Exploring side chains on a minibinder for DpiA

The target is the transcriptional regulatory protein DpiA from Escherichia coli O6:H1.

Target sequence: MTAPLTLLIVEDETPLAEMHAEYIRHIPGFSQILLAGNLAQARMMIERFKPGLILLDNYLPDGRGINLLHELVQAHYPGDVVFTTAASDMETVSEAVRCGVFDYLIKPIAYERLGQTLTRFRQRKHMLESIDSASQKQIDEMFNAYARGEPKDELPTGIDPLTLNAVRKLFKEPGVQHTAETVAQALTISRTTARRYLEYCASRHLIIAEIVHGKVGRPQRIYHSG

Starting binder sequence: SEADQEAFLERIARRTQEKARALRRSGAPEEEVDDALEGEEELGQGRLSPLERLSILSRQFLQLREAFRRMNQ

The two are predicted to dock like this:
Amino acid sequence: MTAPLTLLIVEDETPLAEMHAEYIRHIPGFSQILLAGNLAQARMMIERFKPGLILLDNYLPDGRGINLLHELVQAHYPGDVVFTTAASDMETVSEAVRCGVFDYLIKPIAYERLGQTLTRFRQRKHMLESIDSASQKQIDEMFNAYARGEPKDELPTGIDPLTLNAVRKLFKEPGVQHTAETVAQALTISRTTARRYLEYCASRHLIIAEIVHGKVGRPQRIYHSG
Amino acid sequence: SEADQEAFLERIARRTQEKARALRRSGAPEEEVDDALEGEEELGQGRLSPLERLSILSRQFLQLREAFRRMNQ
């Protein structure tokens, strides 16, 4: 009989927190899911319910989640933290890693990636609860659980995996060329959104961006599969 | 249940549209609201799994939240 595992979601936007909770309800192993909309609520719920896992956003109405993380470390809190942050906040990511967070997730949260994190957490908990005496196999499995969640590349804020896949499909065949306008038309998205995805793909060397001068002298940015 | 999940997703979609309308009333550029609502046509076509719908709605809501923060800075 395993002890109940309580998960606390710290997220100030209630519908986002509810969406995370809805996803997590379909993953076995969590008997209770609590929502806190700010750090004050989070601190009260941590004290009262002792959640085994905390999904912690950094930017909250009454402060930054990184400060709560430091408080938990100083108090030797036995629960684990999964930190969520914007892609542009690399100093905070480094700080969270040094604090020993179980994992970190770049917003917007890809639920497949969150599922991988939660699976690793449950696996580690199961292994730790079953150890009567350590064996080399059990220790090796514990280290494998820490290592198996090989994250996919972090996605910046505003990059949706479904849309990214759709953009990449447009360049599946060699020699394909597009502009922000042709991608916007093909995927029924704004030109600004299309440019954002195309520049991301170019920055990751998934496609090649090129400037071509037109007859009227105005440069045009084109993208091709290379 | 399947009915409960569908009711939840419909409620979230309504809340997302309410937030988008509020952002428009606040004077946000039309392009910014349209960008935040990326995936709306796919949601309306009814071809998406519940997980795919959840992923689009969560991204939309995050983008609308960030747009409000920029407007209120």

All structures and binding outcomes here are computed predictions, and none has been measured.

The first design is F61Y+L62Q, on the binder's fourth helix. F61 rests against target E13, P15, L16 and M19, and L62 against target K107 and P108. Would you keep this variant or drop it? Keep it: predicted binding improves greatly, and it becomes the parent for what follows. Y61 retains the ring's contacts and adds a hydrogen bond to target E13. Q62 touches target L16, P108 and I109 and hydrogen-bonds to the I109 backbone. Either polar group could help, but they arrive together and the pose shifts, so neither can take sole credit.

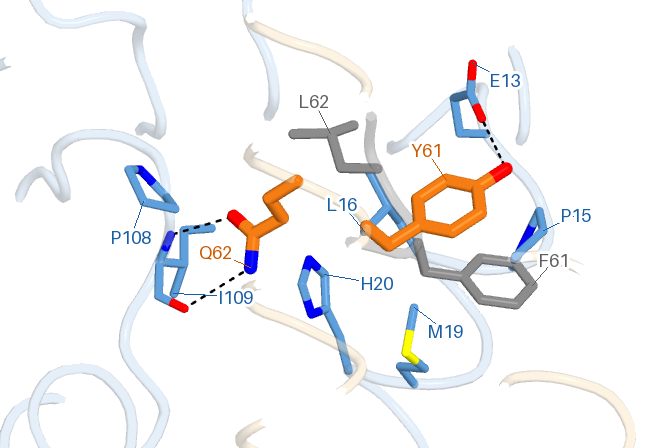
F61Y+L62Q, with old side chains in gray, new ones in orange and target residues, including E13, L16 and I109, in blue. These views use one predicted model apiece and draw its polar contacts as dashes; a bond that most other predictions lack is treated as absent in the text.

Q62M replaces the glutamine that bonds to the backbone of target I109. Does this variant lose affinity? Yes, the predicted loss is large, and the parent stays. M62 still touches target L16, P108 and I109, but the hydrogen bond disappears and the binder repositions. Filling the space is apparently not enough.

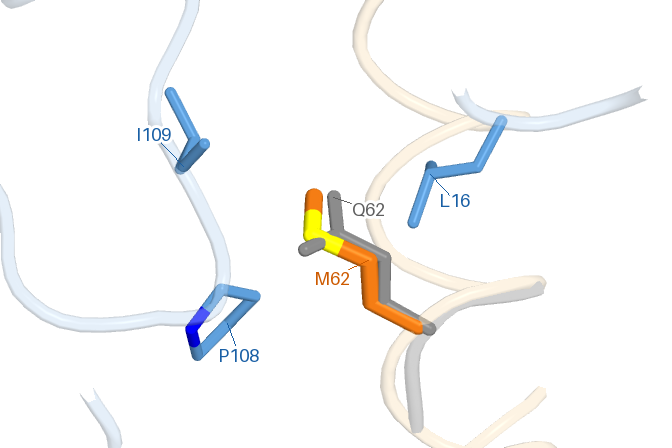
Q62M beside target L16, P108 and I109, with the old binder laid onto the new pose.

In the parent, Q63 touches target P108, while R65 forms salt bridges with target E11 and D12 and leans on E13. Would Q63H+R65Y be a step backward? No, the prediction is more like standing still, and the parent stays. In a shifted pose, H63 touches target P108 and Y65 touches E13. The salt bridges may be worth less than they look, perhaps because arginine also sits near the target's positive K107.

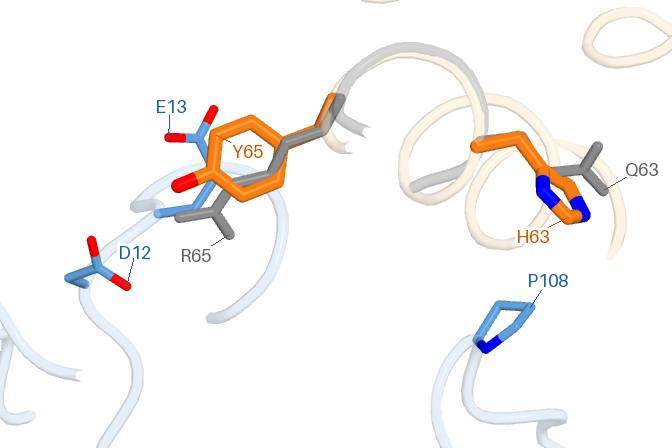
Q63H+R65Y near target D12, E13 and P108, with the old binder overlaid on the new pose.

Q62L restores the original leucine in place of the glutamine bonded to target I109. Keep it or drop it? Drop it: predicted binding suffers badly. L62 returns to target K107 and P108 without the backbone bond. Since Y61 is still present, this comparison isolates the value of Q62 and suggests that this target loop favors a polar partner.

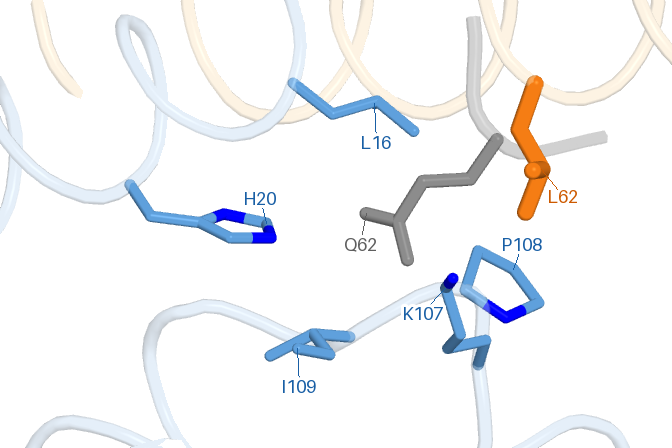
Q62L among target L16, H20, K107, P108 and I109.

On the binder's first helix, R15 touches target P15 and forms a salt bridge with E18. Does R15I lose affinity? No, it gains predicted affinity and becomes the parent. I15 gives up the salt bridge but stays against target P15. A compact hydrophobic side chain plausibly suits the proline ring better than a long, flexible, charged one.

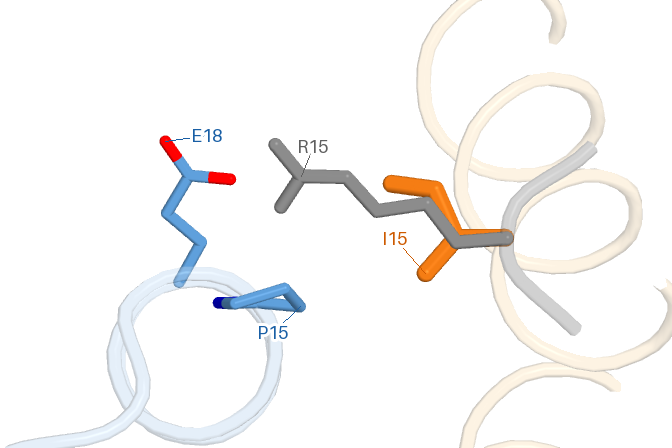
R15I next to target P15 and E18.

K19Y+Y61H changes a lysine that only grazes target E13, along with the tyrosine covering target E13, P15, L16 and M19. Is this a step backward? Yes, predicted binding worsens, and the parent stays. Y19 and H61 each hydrogen-bond to target E13, but the smaller histidine ring loses touch with L16. Poorer hydrophobic coverage may be the cost, although K19Y or the altered pose could also be responsible.

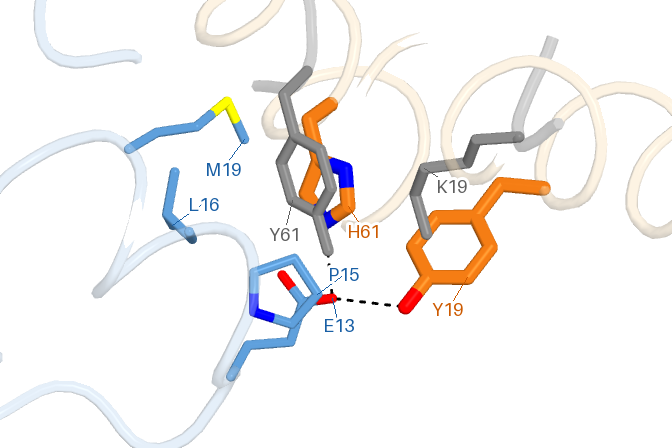
K19Y+Y61H with target E13, P15, L16 and M19.

Binder E38, in a loop, just brushes target T192, while binder S58 hydrogen-bonds to target Y111. Would you keep E38F+S58A? Either way, predicted binding hardly moves, so the parent stays. F38 finds no lasting target contact, and A58 still rests against Y111. The serine's hydrogen bond looks dispensable, at least in this pairing.

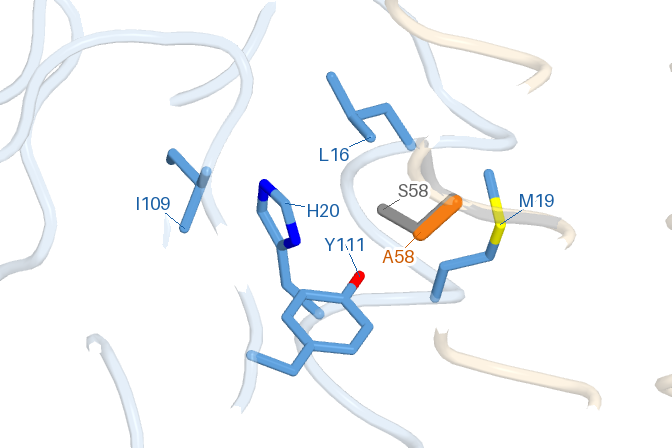
S58A near target M19, H20 and Y111.

Q62E puts a charge on the side chain that touches target L16 and P108 and bonds to the I109 backbone. Is affinity lost? No, predicted affinity is about preserved, and the parent keeps Q62. Glutamate loses the backbone bond and sits near the target's negative E11, but forms a salt bridge with K107. That pairing may compensate in a way that methionine and leucine cannot.

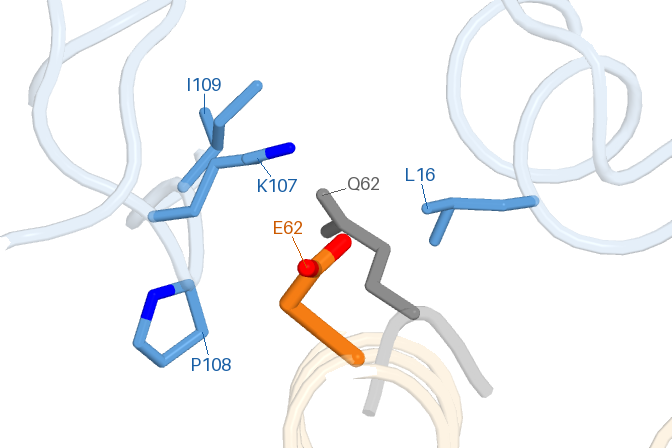
Q62E beside target L16, K107, P108 and I109.

L51Y enlarges a fourth-helix residue that leans on target H26. Does it set the binder back? No, predicted binding stays about level, and the parent is unchanged. Y51 reaches target Y23 as well as H26 in a shifted pose, so touching more of the target need not bring a gain.

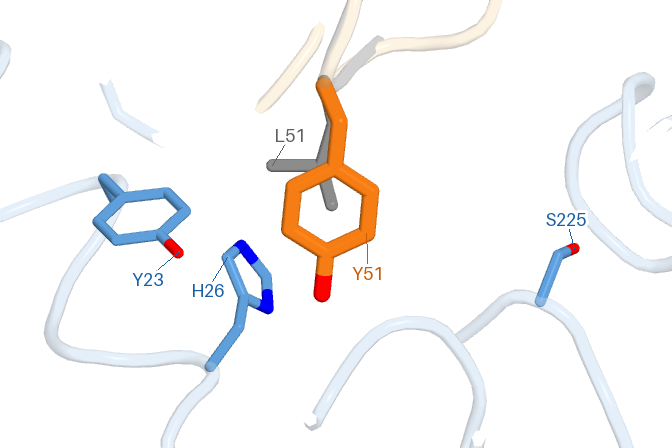
L51Y near target Y23 and H26, with the old binder laid onto the new pose.

Q5Y replaces a first-helix glutamine that hydrogen-bonds to target E22 and H26. Keep it or drop it? Drop it: predicted binding suffers. Y5 lies against target E22 without those bonds, and binder L51 loses its contact with H26. A slim amide probably fits these polar neighbors better than a bulky ring.

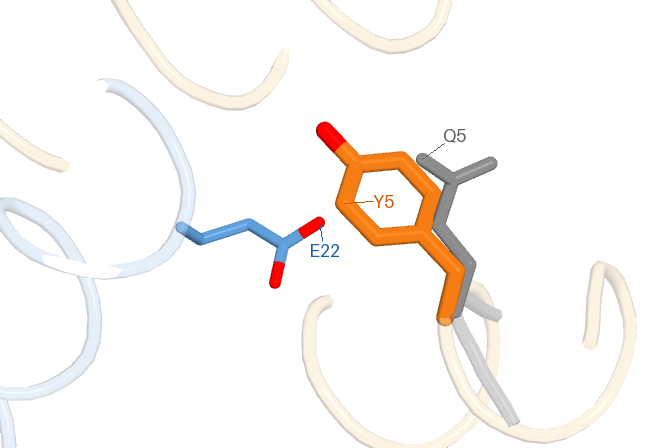
Q5Y beside target E22, with the old binder overlaid on the new pose.

L51H+R65N changes the leucine against target H26 and the arginine now paired with target E11, D12 and E13. Does affinity fall? No, it is predicted to hold, and the parent stays. H51 touches target Y23, while N65 touches E13 without any salt bridge. Once again, the arginine's charge appears replaceable.

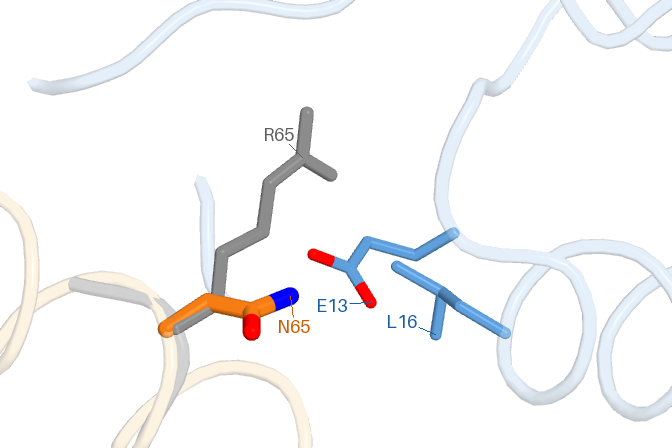
R65N near target E13 and L16, with the old binder laid onto the new pose.

G44A alters a glycine in the binder's third helix that has no stable contact with the target. Would it be a step backward? No, modelled binding stands still, and the change is left behind. A44 makes no stable contact either. Alanine generally favors helices more than glycine does, but no benefit shows here.

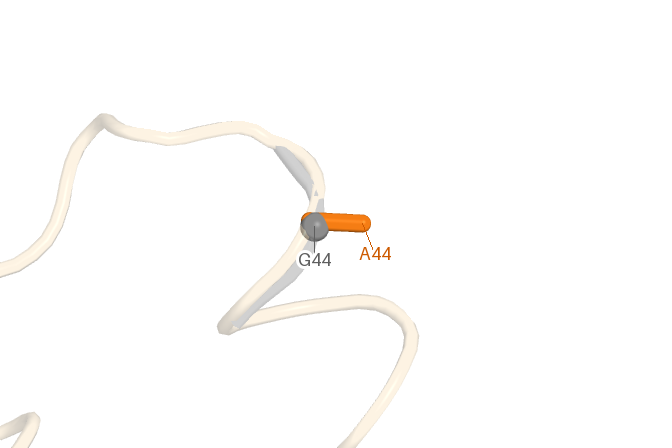
G44A, with the old binder overlaid on the new pose and no target residue close enough to draw.

E42T removes a charge from the same helix, again at a position without a lasting target contact. Is it worth keeping? It makes little difference to predicted binding, so the parent stays. T42 also fails to engage the target, which probably explains the indifference.

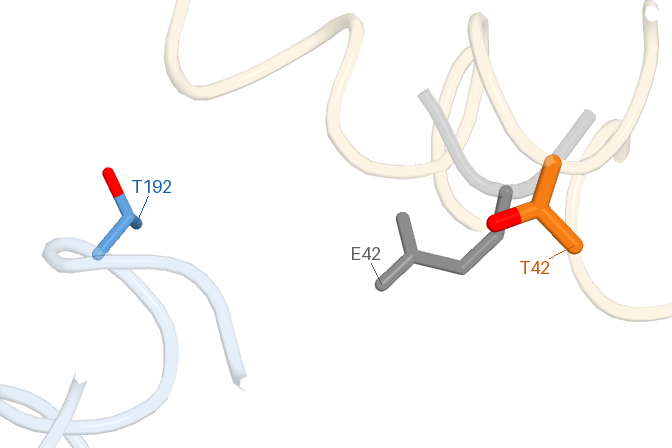
E42T with target T192.

Binder I12 sits against target P15 and M19, while binder Q63 now only skims target P108. Does I12M+Q63N lose affinity? No, it gains slightly in the prediction and becomes the parent. M12 has the same partners as isoleucine, and N63 remains at the fringe of P108. The contacts do not explain this small gain or show which change supplies it.

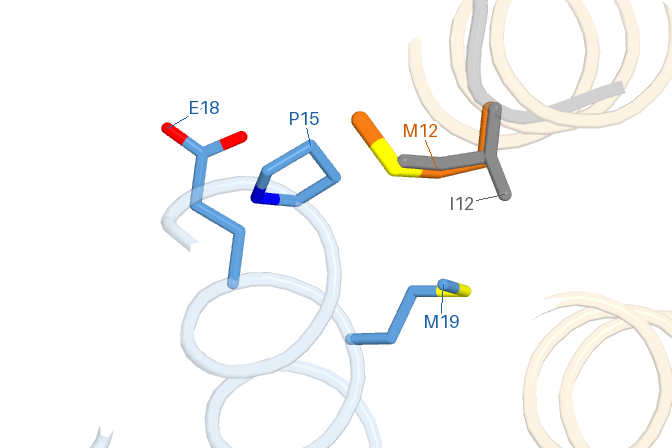
I12M beside target P15, E18 and M19.

L57Y+S58M enlarges a leucine that scarcely reaches target M19 and the serine bonded to target Y111. Is this a step backward? Yes, predicted binding worsens sharply, and the parent stays. Y57 remains marginal, while M58 presses against target M19, H20 and Y111. Meanwhile, binder L54 loses contact with target Y111, and binder Q62 no longer nestles against I109. Since the design with alanine at 58 is tolerated, crowding seems a likelier cause than the missing hydroxyl, though L57Y may contribute.

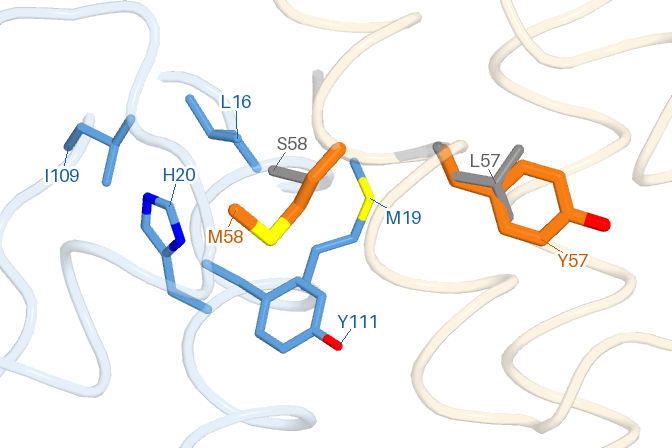
L57Y+S58M among target M19, H20, I109 and Y111.

The best design overall is therefore I12M+R15I+F61Y+L62Q+Q63N. It is predicted to bind far better than the start, with a confidently modelled interface.

Final binder sequence: SEADQEAFLERMARITQEKARALRRSGAPEEEVDDALEGEEELGQGRLSPLERLSILSRQYQNLREAFRRMNQ

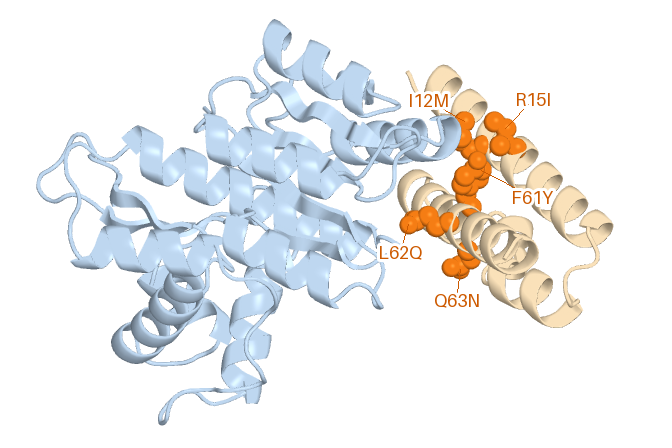
The final complex, with the target in pale blue, the binder in pale orange and side chains that differ from the start as orange spheres.

The predictions favor a binder that covers the target helix around P15, L16 and M19 with hydrophobic side chains. Binder F8, M12, I15, L54 and Y61 do that here, although F8 and L54 are never varied. At the edges, the favored partners are polar: glutamine at binder position 5 for target E22 or H26, and above all a residue at 62 that can bond with the target's loop, either glutamine for the I109 backbone or glutamate for K107. Tyrosine at 61 offers both coverage and a hydrogen bond to target E13.

Binder positions 42, 44, 51 and 65 tolerate the replacements tried. The predictions argue against leucine or methionine at 62 and tyrosine at 5. Less certainly, because the evidence comes from paired changes, they favor keeping a large aromatic ring at 61 and a small side chain at 58.